Side-chain swaps in a minibinder against PTS sugar transporter subunit IIA

The target, PTS sugar transporter subunit IIA from Eubacteriales: MKDDKEKVKEENNRLLNEENILLGLESESKEEAIIRAGERLLENGYIDYDYIDSMIERENKISTYIGMGIAIPHGTEIGKSAVKKAGVTILQYPNGVEFQGQMAYIIIAIAAKENEHLEILSKIATALEAPNIIDEIRKIDNTSKMLEIFNI

The starting binder, 90 residues long: QIREDIKKIIRILKIIEPLYKVNPGTGDSKGLIKLVKKLKKILESSDSDEGLESAFKLFDSDELSALAPVFDSNSEKFAELIKKILEKRR

The site spans a target helix bearing Leu121, Ala125 and Glu129, and nearby loops bearing Ile66 and His74. The binder lays its first helix across both, with further contacts from its fourth. All structures and outcomes here are a model's predictions, not laboratory measurements. Every swap is in the binder, made on the best design so far.

Trial 1 puts lysine in place of Pro18, alanine in place of Val22 and tyrosine in place of Asn23. The variant is predicted to be strongly affinity-enhancing. Asn23 only grazed the target, whereas Tyr23, in a shifted pose, lies against the target's His74, Ile110, His117 and Leu121. Ala22 meets target Ile72 and makes a backbone hydrogen bond to target Arg58, while Lys18 makes little contact. The ring may fill unused space, and losing proline may ease the helix, but no swap is isolated. All three carry forward.

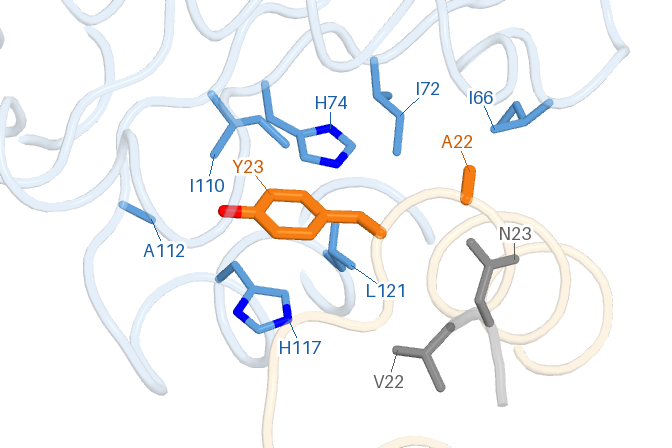
Tyrosine in place of Asn23 and alanine in place of Val22, with old side chains (gray) laid onto the new pose, new ones in orange, and target residues including Ile72, His74 and His117 in blue. Dashes in these pictures mark polar contacts in a single prediction; the text counts only contacts that most of the models share.

Trial 2 puts leucine in place of Ile12, methionine in place of Ile15 and glutamate in place of Tyr20. Against the best design so far, this is predicted to leave a far poorer binder. Met15 lacks isoleucine's contact with target Glu129. Glu20 loses target Leu118 and brings a charge beside target Leu121, where shedding water is plausibly costly. The swaps are dropped.

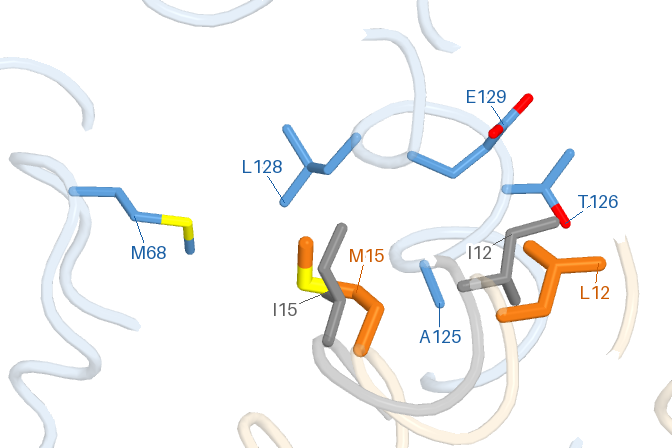
Methionine in place of Ile15 and leucine in place of Ile12, with target Met68, Ala125 and Glu129.

Trial 3, leucine in place of Ile12 alone, has little effect on predicted binding. The side chain trades the target's Thr126 and Glu129 for its Ala125. This tolerance suggests that the previous loss involved position 15 or 20. Ile12 stays.

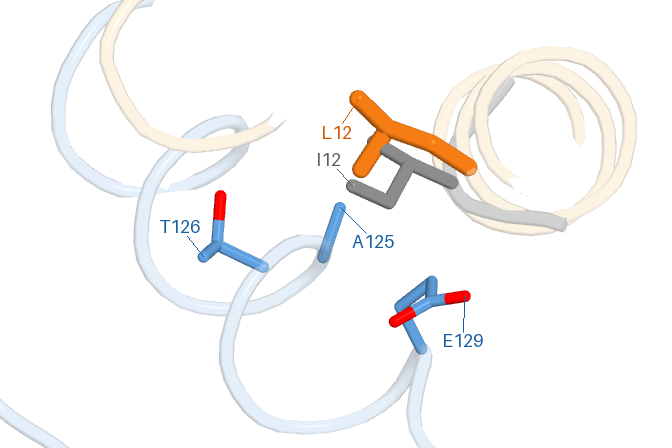
Leucine in place of Ile12, with target Ala125, Thr126 and Glu129.

Trial 4 puts tryptophan in place of Leu19, threonine in place of Tyr23 and histidine in place of Gly25. The binder's modelled hold is much weaker. The pose shifts, and Trp19 loses leucine's contacts with the target's Ile66, Ile124 and Ala125. Thr23 hardly reaches the target, and His25 finds no lasting partner. Too much bulk at 19 and too little at 23 could both contribute. None is kept.

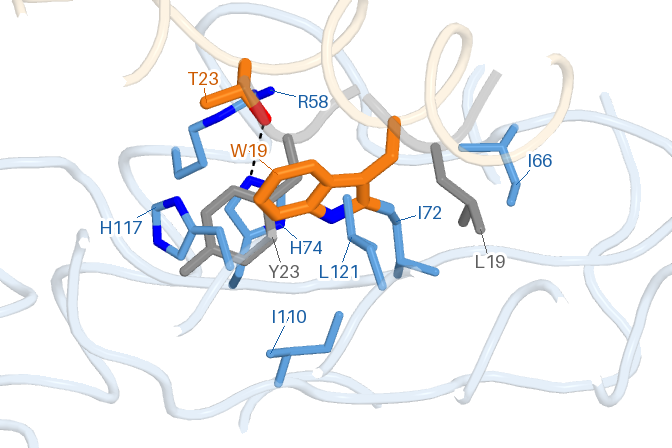
Tryptophan in place of Leu19 and threonine in place of Tyr23, with target Ile66, Ile72, His74 and Leu121.

In trial 5, carrying valine in place of Ile15, the binder is essentially unchanged in predicted binding. The shorter side chain gives up the target's Met68 and Glu129 but retains its Ala125 and Leu128, which seems to suffice. Ile15 stays.

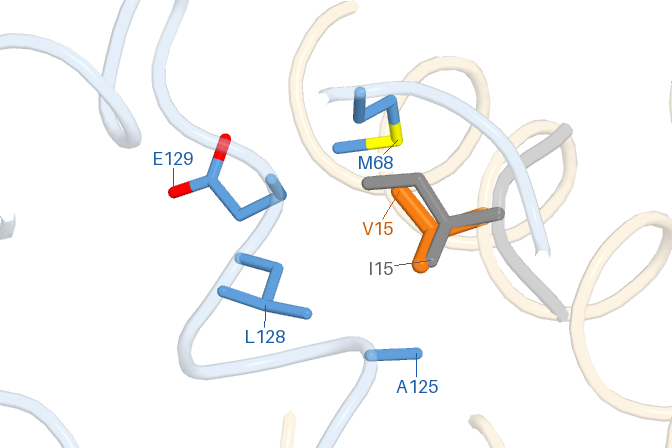
Valine in place of Ile15, with target Met68, Ala125, Leu128 and Glu129.

Trial 6 puts leucine in place of Tyr20. By the model's reckoning, this is a stronger binder than the best design so far. Tyrosine rested against the target's Leu118 and Leu121, while leucine only brushes them, so the contacts do not explain the gain. Leu20 carries forward.

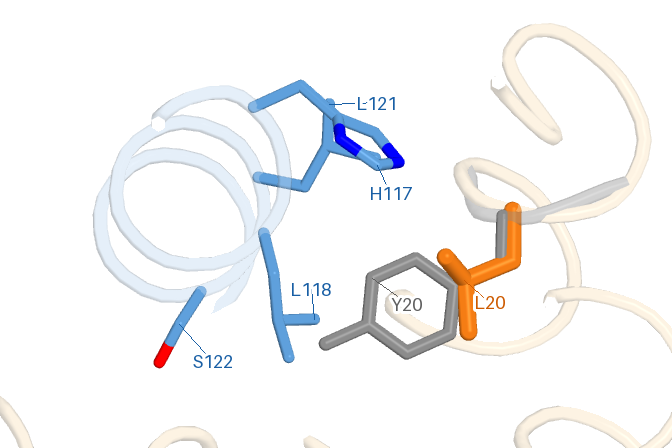
Leucine in place of Tyr20, with target Leu118 and Leu121.

Trial 7 puts lysine in place of Arg11, methionine in place of Tyr23 and threonine in place of Gly25. The variant is predicted to be affinity-lowering. Lys11 still touches target Glu129, but without arginine's salt bridge or its hydrogen bond to that residue's backbone. Met23 loses target Ile110, and Thr25 makes no stable contact. Either the lost polar bonds or the lost ring could matter. The swaps are dropped.

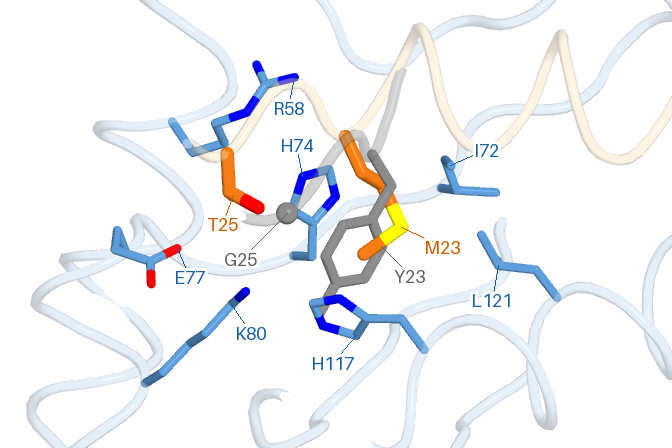
Methionine in place of Tyr23 and threonine in place of Gly25, with target His74, Glu77, His117 and Leu121.

Trial 8 puts leucine in place of Lys8, histidine in place of Leu19 and phenylalanine in place of Tyr23. The expected result is a far poorer binder. The model cannot place it reliably, so there are no new contacts to read. Leu19 sat among the target's Ile66, Ile72, Leu121, Ile124 and Ala125, a nonpolar patch that may not suit histidine, though the other swaps may contribute. None is kept.

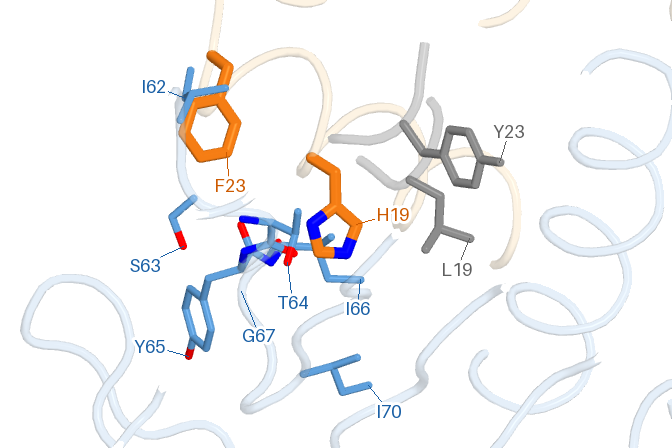
Histidine in place of Leu19 and phenylalanine in place of Tyr23, laid onto the earlier pose, with target Thr64, Tyr65 and Ile66.

Trial 9, valine in place of Ile15 with Leu20 now present, has no clear effect on computed binding. Valine again keeps the target's Ala125 and Leu128 while releasing its Met68 and Glu129. Ile15 stays.

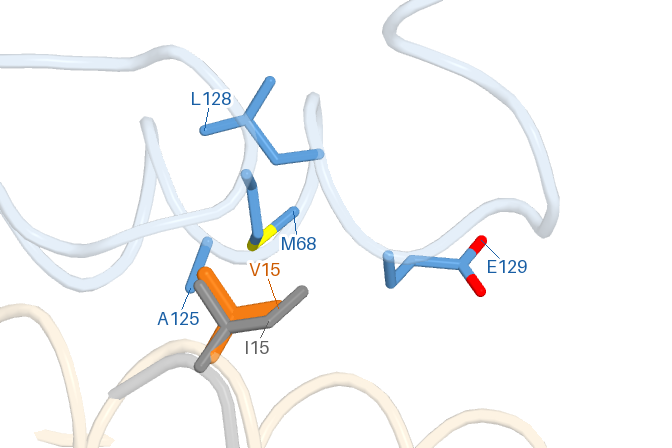
Valine in place of Ile15, beside target Met68, Ala125, Leu128 and Glu129.

Trial 10 puts asparagine in place of Lys8, arginine in place of Thr26 and isoleucine in place of Ser73. The binder's predicted hold is weaker. Arg26 forms a salt bridge with target Glu114, but Ile73 cannot make serine's hydrogen bond to target Ser122, and binder Arg11 loses its bond to the backbone of target Glu129. The new charge pair apparently does not offset the other changes. The swaps are dropped.

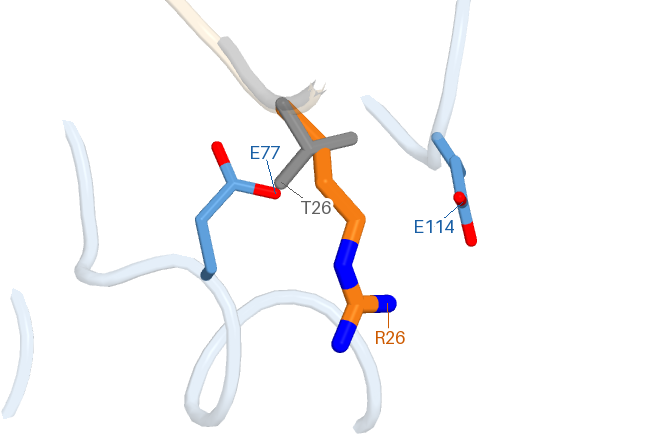
Arginine in place of Thr26, with target Glu77 and Glu114.

In trial 11, carrying phenylalanine in place of Ile15, the binder is impaired in predicted binding. The ring keeps isoleucine's partners and adds the target's Ile66 and Ile70, while binder Ala22 loses target Thr64. Since the smaller valine is tolerated, the ring may crowd the site despite touching more of it. Ile15 stays.

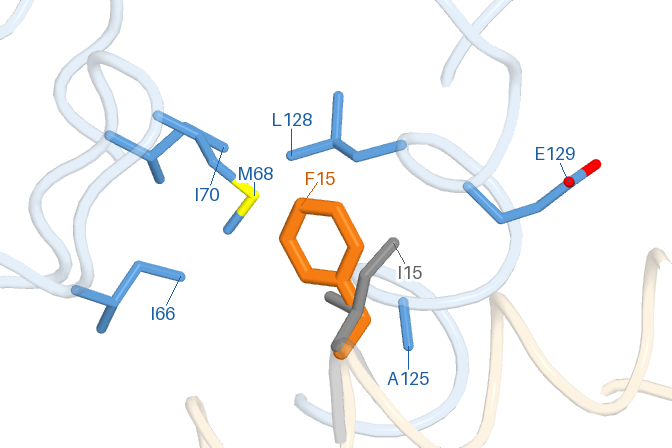
Phenylalanine in place of Ile15, with target Ile66, Met68, Ile70 and Leu128.

Trial 12 puts glutamate in place of Leu19. By the model's reckoning, this is a much weaker binder, and no trustworthy pose emerges. This single swap sets a carboxylate where leucine met only nonpolar target side chains, and burying a charge without a partner is the likely cost. Leu19 stays.

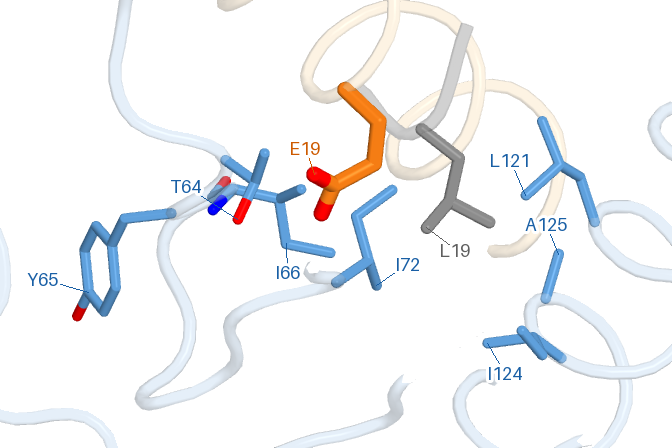
Glutamate in place of Leu19, laid onto the earlier pose, with target Ile66, Ile72, Leu121 and Ile124.

Trial 13 puts leucine in place of Ile16, methionine in place of Leu32 and serine in place of Asn74. The variant is predicted to be affinity-enhancing. Position 16 moves from the target's Ser122 and Ala125 to its Leu121, perhaps a better hydrophobic match. Met32 keeps the contact with target Leu118, and Ser74 keeps target Thr126 but lacks the hydrogen bond to target Ser122. The gain cannot be assigned to one swap, and all three carry forward.

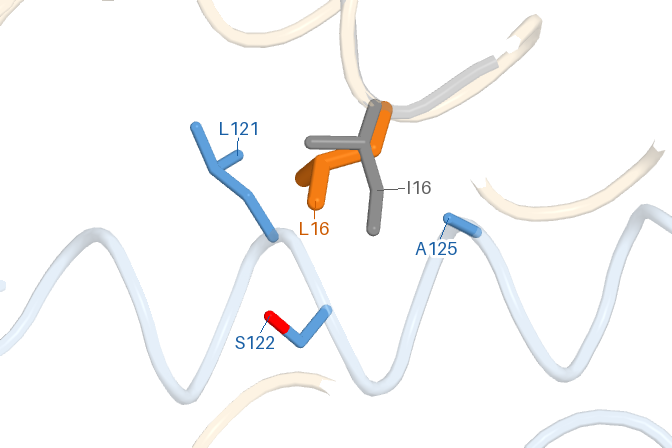
Leucine in place of Ile16, with target Leu121, Ser122 and Ala125.

Trial 14 puts valine in place of Ile15 on this new background, and is predicted to leave the binder about as good as before. Here valine reaches the target's Met68 as well as its Ala125 and Leu128, losing only its Glu129. Ile15 stays.

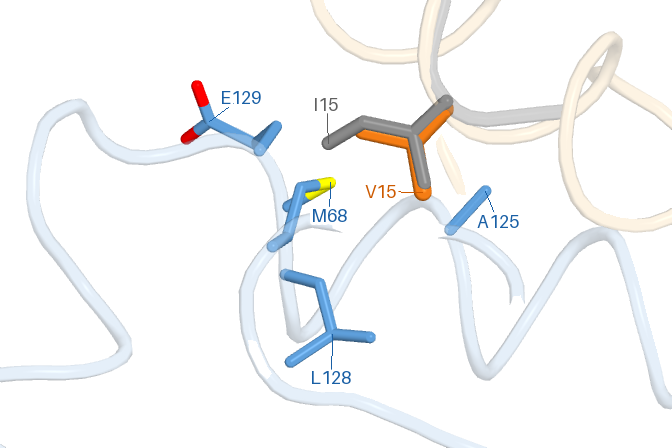
Valine in place of Ile15, near target Met68, Ala125, Leu128 and Glu129.

Trial 15 puts leucine in place of Ile12, alanine in place of Leu20 and alanine in place of Ser73. Together they greatly weaken predicted binding. Leu12 loses target Glu129, Ala20 only skims target Leu121, and Ala73 loses target Lys123. Binder Pro24 also loses its backbone hydrogen bond to target His117. Leu12 was neutral on an earlier background, so the shortened side chains are the likelier causes. None is kept.

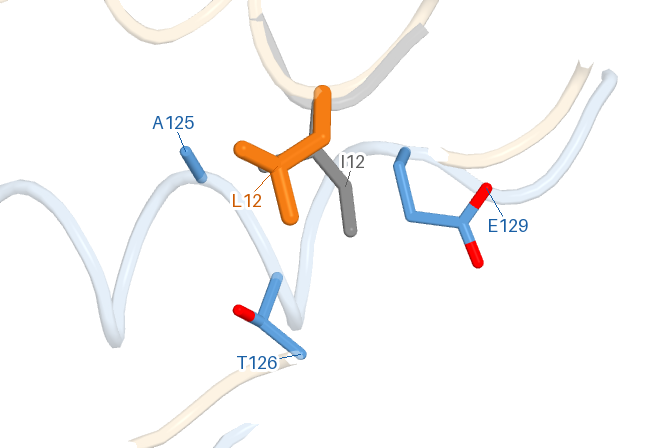
Leucine in place of Ile12, beside target Ala125, Thr126 and Glu129.

Trial 16 puts phenylalanine in place of Leu19, histidine in place of Leu20 and methionine in place of Tyr23. The binder's modelled hold is weaker. Phe19 keeps all of leucine's partners, but His20 scarcely meets target Leu121, and Met23 again misses target Ile110. Looser packing at 20 and 23 may be responsible, though a cost from the larger Phe19 is not excluded. The swaps are dropped.

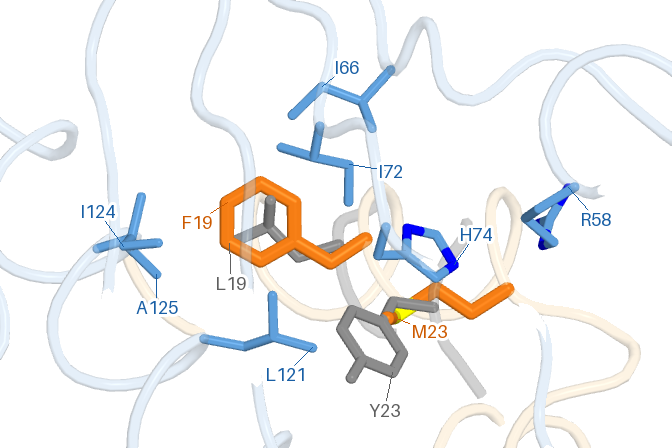
Phenylalanine in place of Leu19 and methionine in place of Tyr23, with target Ile66, Ile72, His74 and Leu121.

The best design overall comes from trial 13 and carries Leu16, Lys18, Leu20, Ala22, Tyr23, Met32 and Ser74. Its interface is modelled with confidence, and it is predicted to bind far better than the start.

Its sequence: QIREDIKKIIRILKILEKLLKAYPGTGDSKGMIKLVKKLKKILESSDSDEGLESAFKLFDSDELSALAPVFDSSSEKFAELIKKILEKRR

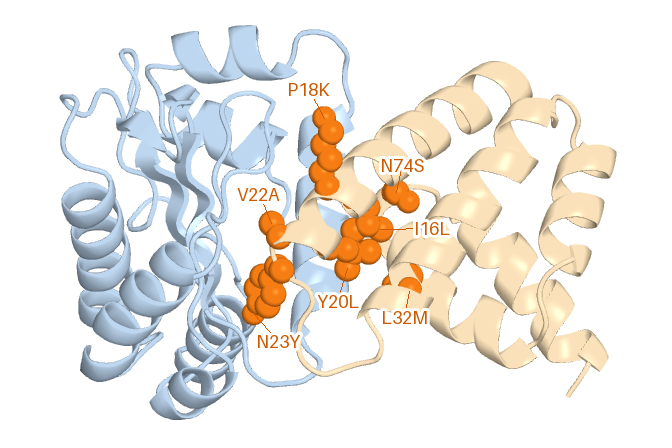
The final complex, with the target pale blue, the binder pale orange, and side chains that differ from the start as orange spheres.

Against this target, the predictions favor a first helix faced with medium-sized aliphatic side chains. Leu19 sits in the hydrophobic patch around the target's Ile66, Ile72 and Ile124, while Leu16 and Leu20 cover target Leu121. Position 15 accepts isoleucine or valine, and position 12 isoleucine or leucine. At one end of this face, the favored design pairs Arg11 with target Glu129. At the other, it has a small Ala22 close to the target's loops and the Tyr23 ring reaching target Ile110, though these three positions changed only alongside others.

The predictions disfavor a negative charge at binder position 19 and a phenyl ring at 15. Less directly, combined swaps argue against tryptophan or histidine at 19, charged, polar or very small side chains at 20, losing the ring at 23, and replacing Ser73. They appear to reward a fit in size and polarity more than added contact alone.